# Shaping a minibinder for nucleoside-triphosphatase DPC56_02740

The target is nucleoside-triphosphatase DPC56_02740 from Methanobacteriales, or possibly one domain of it. The binding site is a mostly helical surface where prolines and aliphatic side chains lie among polar and charged residues.

Target sequence: MNIIITGKPGSGKTTLIKKIKNYLEKKGASIGGIFTPEIREGKKRIGFEIIDIMTNERGILAEKGAPGPRVGSYGVNLETIKRVGIPGIEKAIKSADYIIIDEVAPMELKDPNFLVKVEEAFSSDKTVIAAFHRKLIQNIKDREDVQIFKIDPKNREIVYEEIKSIIEGK

Starting minibinder, 63 residues: MNVSDLPKEERDFLKYLVEKGKLNEDYKRAQEVLSKVVGGKHSKKSTEFMIRIWLTLVEMEEQ

Folding the sequences together gives this model.
């Protein structure tokens, strides 16, 4: 069973996923996959990184005014997706107990092979914990291999407890 | 190559199959179009999933 987290920007998706990661690590599990944190100059968001969880390899995913395919004001760095993003998921499929993909969203999907790796992760024997952009949820809600949690500030703790129950096998 | 880079006729063909629920009936043709975007052979379930996501991305870009 794969766990999908969605919600509005700022709903705390990454906070919840990090809390789940910490829980699993305390139980002795190895975690792989990717995070895509914001890059800021002071309070101003100027871009995004991709970070390979298992190796801590990182690179710029997107940056304001940069060349490459565009999402809003950001240019997407396809080389970083190929060097860090896709291999991070591949290594997690091979070697980790759990796979985190934060996030499956328009920037990451500028490389079509990123989605191929997401599908490979879902089809593996490993549980995937992924954040999905809210506009993509309609495409996965009928899958039998996923359970979807739409979070907001009021339900985050309840959702966390429910996710722990799923991971524990019931 | 992205789905948005496909000829309009091929994009419209994929939209038609998804909207009418006919992806299974023309699966071979759908896979031929998909092979221009990603390499390899994909299951019918994976093919449908990927096409649906990519078509949604095209819609998000078009507003």
């Amino acid at each position: 069973m794969n766990i999908i987290i969605t919600g509005k920007p700022g709903s705390g998706k990454t906070t919840l996923i990090k809390k789940i990661k910490n829980y699993l690590e305390k139980k002795g599990a190895s975690i792989g996959g990717i995070f895509t944190p914001e890059i800021r100059e002071g309070k101003k968001r100027i871009g995004f990184e991709i970070i390979d969880i298992m190796t801590n390899e990182r690179g710029i995913l997107a940056e304001k005014g940069a060349p490459g395919p565009r999402v809003g004001s950001y240019g997407v760095n396809l080389e970083t997706i190929k060097r860090v993003g896709i291999p991070g998921i591949e290594k997690a499929i091979k070697s980790a107990d759990y796979i985190i993909i934060d996030e499956v969203a328009p920037m990451e999907l500028k490389d079509p092979n990123f989605l191929v790796k997401v599908e490979e992760a879902f089809s593996s024997d490993k549980t995937v914990i992924a954040a999905f952009h809210r506009k993509l949820i309609q495409n996965i809600k009928d899958r039998e291999d996923v359970q979807i949690f739409k979070i907001d500030p009021k339900n985050r703790e309840i959702v966390y407890e429910e996710i722990k129950s799923i991971i524990e096998g019931k | 190559m992205n789905v948005s880079d496909l000829p309009k006729e091929e994009r419209d063909f994929l939209k038609y199959l998804v909207e009418k629920g006919k992806l299974n009936e023309d699966y071979k043709r759908a896979q031929e179009v998909l092979s221009k975007v990603v390499g390899g052979k994909h299951s019918k379930k994976s093919t449908e999933f990927m096409i649906r996501i990519w078509l949604t991305l095209v819609e998000m870009e078009e507003q």

The binder initially meets the site mainly through helix 3, which faces target residues including Pro112, Leu115, Val116, Glu119 and Asn139. Each round makes an edit to the incumbent, the best design so far. All structures and outcomes here are computed predictions, untested by experiment.

## 1. Val38→Ile

Binder Val38 sits in a loop against target Pro112 and Val116. What does one more carbon do here?

Predicted binding is essentially unchanged, and the incumbent stays. Isoleucine touches the same residues, so the added bulk apparently finds nothing new to cover.

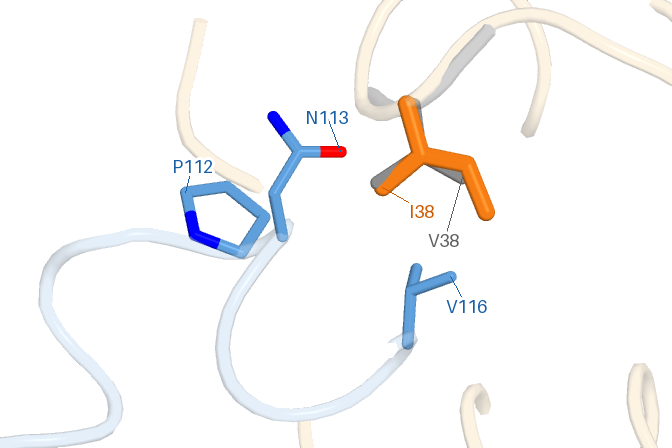
Val38→Ile beside target Pro112, Asn113 and Val116, with the old side chain gray, the new one orange and target residues blue. The close-ups each come from a single predicted structure, whose polar contacts are dashed; some don't hold up in repeat predictions, and the text doesn't count them.

## 2. Met50→Leu

In the binder's helix 3, Met50 rests on target Leu115 and Val116. How does branched leucine compare with flexible methionine?

The two are predicted to bind about equally, so methionine remains. Leucine meets the same pair, suggesting that either hydrophobic shape covers them similarly.

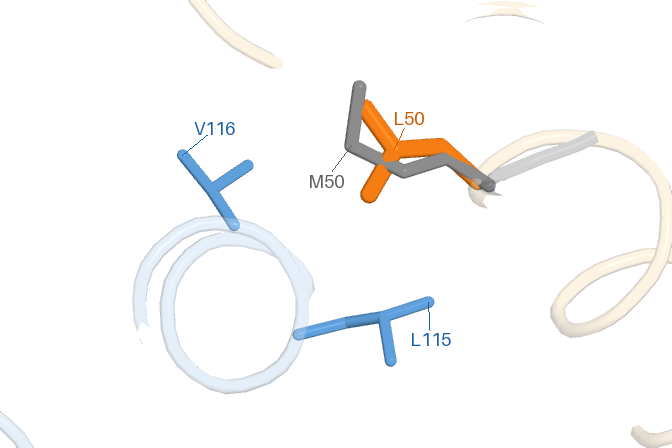
Met50→Leu with target Leu115 and Val116.

## 3. Arg52→Ser

Binder Arg52, also in helix 3, lies against target Asn139. What happens when this long, charged side chain becomes a small serine?

The edit is predicted to leave binding much as it was and is not kept. Ser52 hydrogen-bonds to Asn139 through its backbone, which may offset the lost packing.

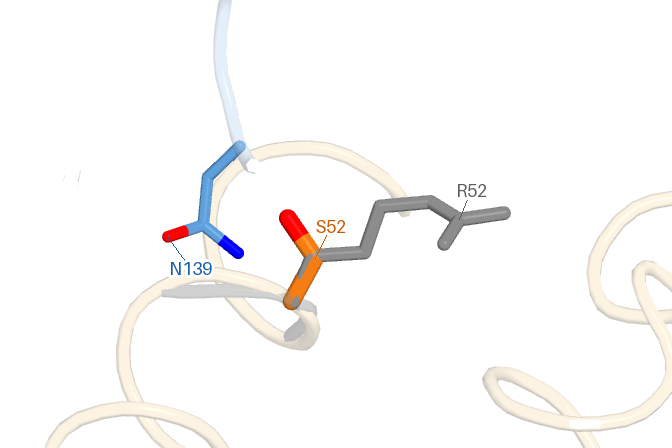
Arg52→Ser with target Asn139.

## 4. Lys45→Arg

Early in helix 3, binder Lys45 forms a salt bridge with target Asp145 while sitting near the target's positive Arg143. Does it matter if arginine carries the charge?

Hardly, as far as predicted binding goes, and lysine stays. Arg45 has no lasting contact with the target. Losing an attraction and a repulsion together may roughly cancel out.

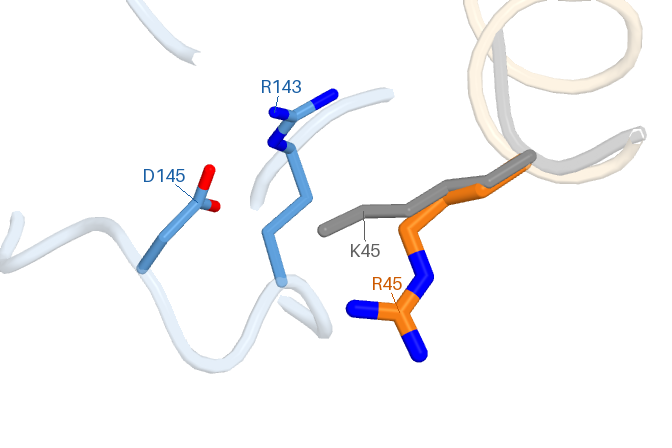
Lys45→Arg with target Arg143 and Asp145.

## 5. Arg52→Phe

The incumbent's Arg52 still leans on target Asn139 from helix 3. How does an aromatic ring fare there?

It is predicted to impair binding, so arginine remains. Phe52 touches Asn139 and hydrogen-bonds to it through the backbone, and binder Phe49 gains contact with target Arg143. However, binder Asn2 loses its hydrogen bond to the backbone of target Lys110. That loss, or a nonpolar ring in polar surroundings, may outweigh the gains.

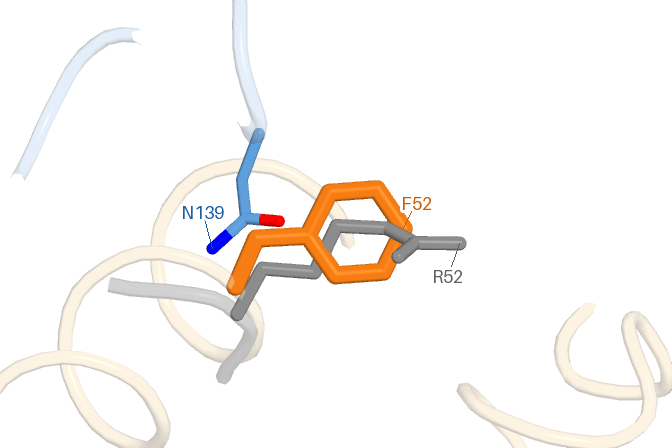
Arg52→Phe with target Asn139.

## 6. Thr56→Asn

Binder Thr56 in helix 3 touches target Leu136 and hydrogen-bonds to target Asn139. What does an amide side chain change?

Modelled binding holds level, and threonine stays. Asn56 bonds to and rests against Asn139 and adds a hydrogen bond to the backbone of target Lys135, while binder Phe49 reaches target Arg143. The Leu136 contact disappears, so the trade looks even.

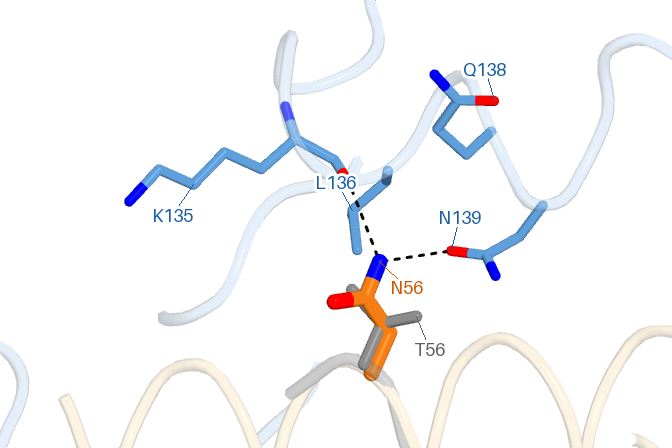
Thr56→Asn with target Lys135, Leu136, Gln138 and Asn139.

## 7. Met50→Tyr

Binder Met50 covers target Leu115 and Val116 from helix 3. What follows if it becomes a ring tipped with a hydroxyl?

Tyrosine is predicted to improve binding, and this design becomes the incumbent. Tyr50 keeps both hydrophobic contacts and extends to target Glu119. It probably suits this boundary, with the ring covering nonpolar surface and the hydroxyl tolerating a charged neighbor.

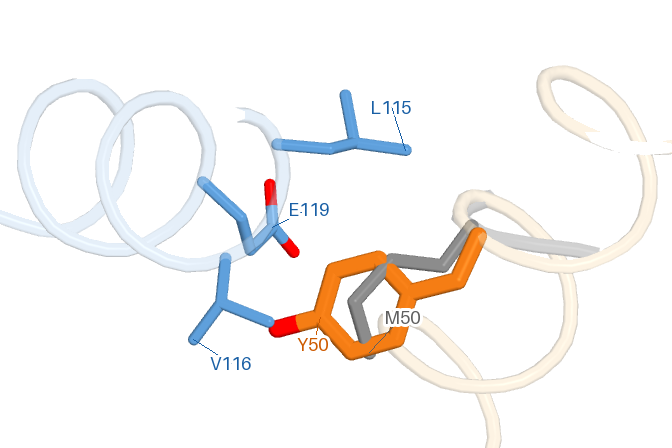
Met50→Tyr with target Leu115, Val116 and Glu119.

## 8. His42→Phe

His42, in the binder loop before helix 3, touches target Val116. How does a wholly nonpolar ring compare?

The edit is predicted to impair binding and is dropped. Phe42 still touches Val116, so the contacts do not explain the difference.

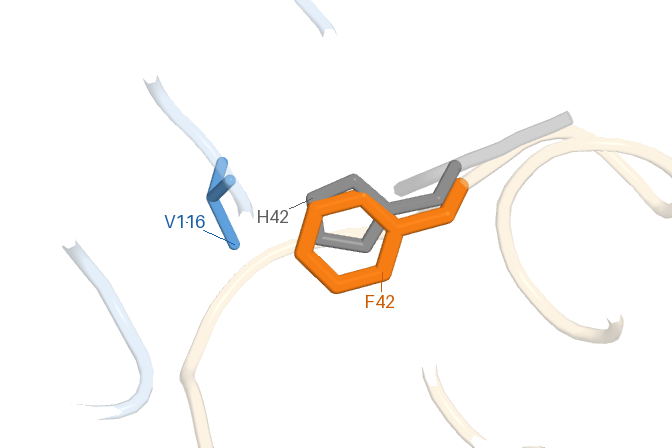
His42→Phe with target Val116.

## 9. Tyr50→Trp

The incumbent's Tyr50 spans target Leu115, Val116 and Glu119 from helix 3. What does the larger ring system of tryptophan do?

It is predicted to impair binding severely, and tyrosine stays. Trp50 retains Leu115 and Val116 but touches target Pro112 in place of Glu119, and binder Ser46 also stops packing against Glu119. The bulkier ring seems to sit differently and disturb that part of the interface.

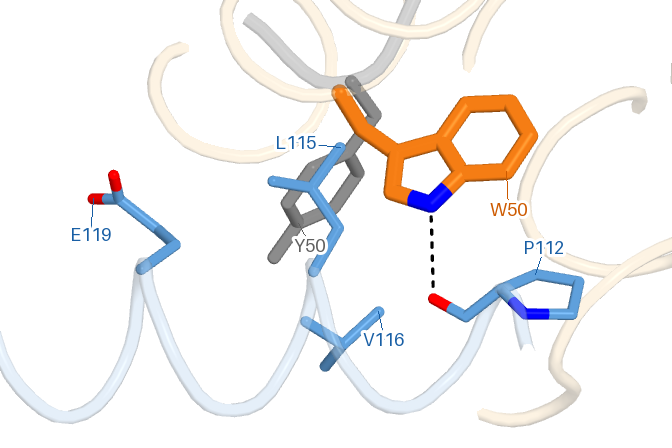
Tyr50→Trp with target Pro112, Leu115, Val116 and Glu119.

## 10. Ile53→Val

Midway along helix 3, binder Ile53 contacts target Leu115, Leu136 and Asn139. What comes of trimming one carbon?

Little change in binding is predicted, and isoleucine is retained. Val53 loses Leu136 but keeps the others. Binder Arg52 swaps its packing against Asn139 for a backbone hydrogen bond, and binder Lys45 no longer sits near target Arg143. These small shifts may balance.

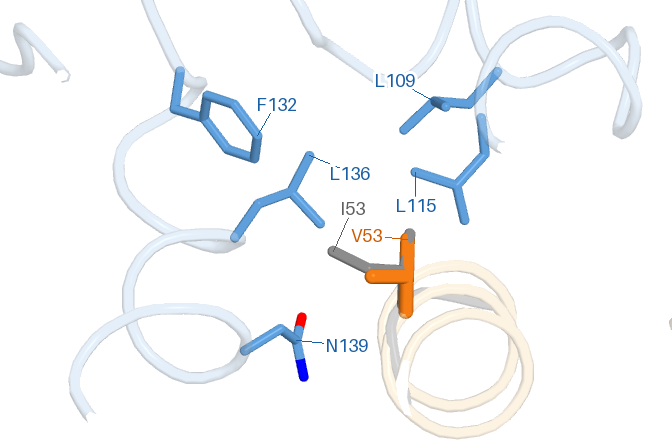
Ile53→Val with target Leu109, Leu115, Phe132, Leu136 and Asn139.

## 11. Phe49→Asn

Binder Phe49 in helix 3 lies against target Leu115, Glu119 and Ile140. How does a small polar residue fare in its place?

Asparagine is predicted to impair binding, so the ring stays. Asn49 only grazes Glu119 and target Arg143, and binder Ser46 loses both its hydrogen bond and its packing with Glu119. Binder Arg52 gains a backbone hydrogen bond to target Asn139, and binder Lys45 escapes Arg143, but these apparently cannot make up for the lost hydrophobic cover and Glu119 contacts.

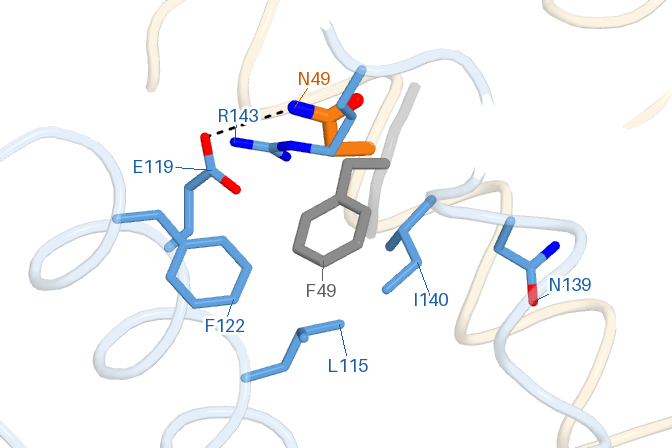
Phe49→Asn with target Leu115, Glu119, Phe122, Asn139, Ile140 and Arg143.

## 12. Trp54→Tyr

Binder Trp54 in helix 3 presses on target Pro112 and Leu115. What happens with a smaller aromatic side chain?

The edit is predicted to improve binding greatly and joins Tyr50 in the incumbent. Tyr54 itself makes no consistent target contact. Instead, binder Met1 settles on Pro112 and forms backbone-to-backbone hydrogen bonds with target Leu109 and Lys110. Binder Asn2 gives up its bond to the Lys110 backbone, while binder Val37 and Val38 leave target Pro112 and Asn113, respectively. A plausible reading is that removing bulk lets the binder's N-terminus dock.

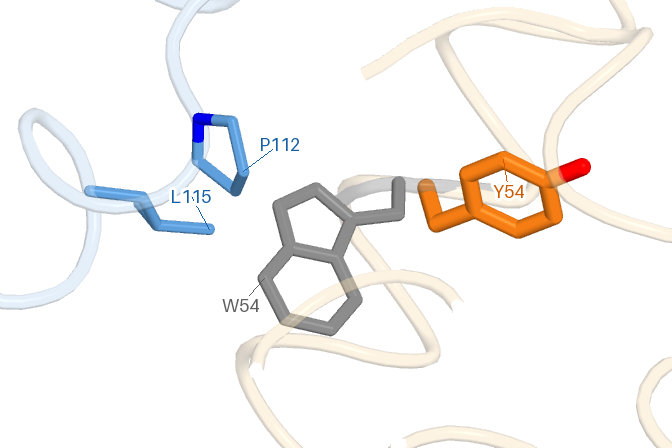
Trp54→Tyr with target Pro112 and Leu115.

## 13. Met60→Asp

Late in helix 3, binder Met60 touches target Pro106, His133 and Lys135. What does a negative charge do beside that lysine?

Aspartate is predicted to impair binding sharply and is rejected. Asp60 forms a salt bridge with Lys135 but loses Pro106 and His133. Binder Met1 also loses its backbone bonds and its hold on target Pro112, although binder Val37 and Tyr54 gain contact with that proline, and binder Val38 with target Val116. The charge pair seems a poor return for the lost packing and displaced N-terminus.

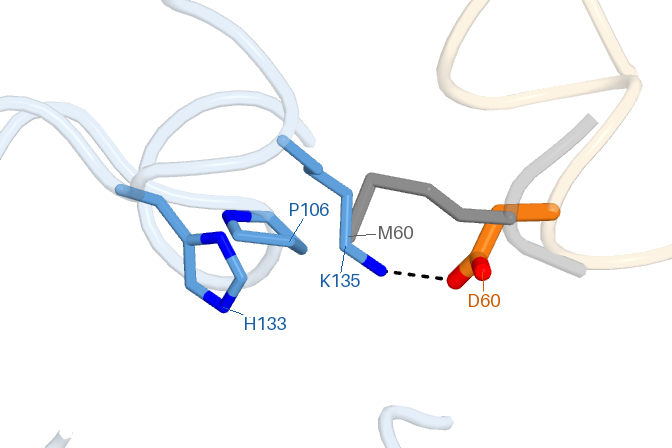
Met60→Asp with target Pro106, His133 and Lys135.

## 14. Ala30→Ile

Binder Ala30 lies in helix 2, with no regular target contact. Does a larger side chain matter there?

It does: isoleucine is predicted to impair binding, and alanine stays. Ile30 does not engage the target either, so interface contacts offer no explanation. Its bulk might disturb the binder's own fold.

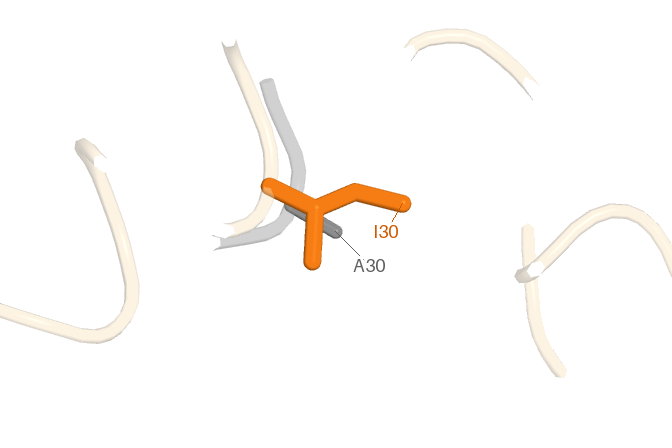
Ala30→Ile, with no target residue near enough to be drawn.

## 15. Tyr50→Leu

Binder Tyr50 rests on target Leu115, Val116 and Glu119, now with Tyr54 one turn along helix 3. How does leucine do in this setting?

This round's edit is predicted to impair binding greatly, so the incumbent stands. Leu50 keeps Leu115 and Val116 but misses Glu119. Methionine and tryptophan miss it too, which supports the inference that reaching Glu119 sets tyrosine apart.

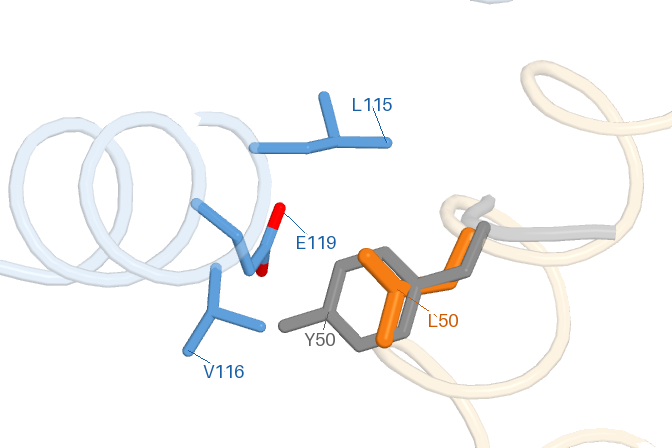
Tyr50→Leu with target Leu115, Val116 and Glu119.

## 16. His42→Tyr

Binder His42 still meets target Val116 from its loop. What about a ring that carries a hydroxyl?

Binding is predicted to stay about the same, and histidine remains. Tyr42 has no persistent target contact. Binder Tyr50 gains a hydrogen bond to target Glu119 and binder Phe49 reaches target Asn139, while binder Ser46, Arg52 and Ile53 each lose some packing. Gains and losses may cancel.

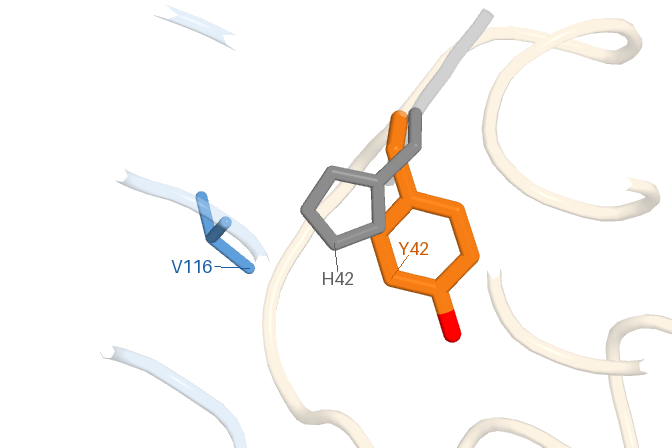
His42→Tyr with target Val116.

## What this target asks of a binder

The best design carries Met50→Tyr/Trp54→Tyr. Together these edits are predicted to improve binding greatly over the start, and the interface is modelled with confidence.

Final sequence: MNVSDLPKEERDFLKYLVEKGKLNEDYKRAQEVLSKVVGGKHSKKSTEFYIRIYLTLVEMEEQ

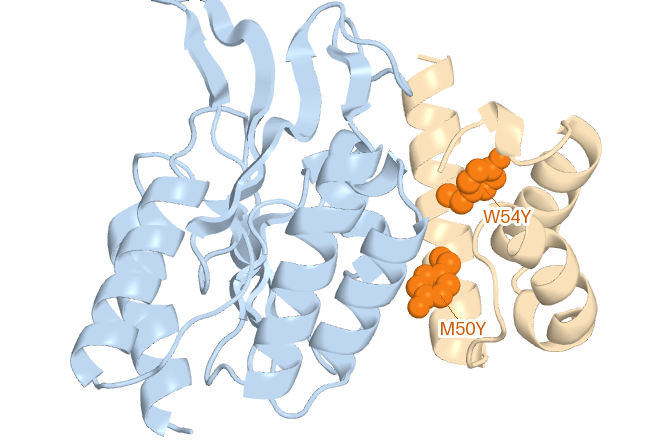
The final complex, with the target pale blue, the binder pale orange and the side chains changed by Met50→Tyr/Trp54→Tyr as orange spheres.

The predictions favor a helix that lays hydrophobic side chains across the site. Binder Phe49, Tyr50 and Ile53 gather around target Leu115, while binder Leu57 and Met60 cover target Pro106. Alongside them, binder Ser46 hydrogen-bonds to target Glu119, and binder Thr56 to target Gln138 and Asn139. Among the residues tried, binder position 50 does best with tyrosine, which reaches Glu119. Position 54 favors tyrosine over tryptophan, apparently because it leaves room for binder Met1 to pair with the target backbone.

The modelled interface tolerates conservative edits at binder positions 38, 45, 53 and 56, as well as serine at 52 and tyrosine at 42, without gaining from them. The predictions argue against replacing the packing residues at 49 and 60 with short polar or charged ones, even to gain a salt bridge. They also disfavor tryptophan or leucine in place of Tyr50, phenylalanine at 42 or 52, and the bulk of isoleucine at 30.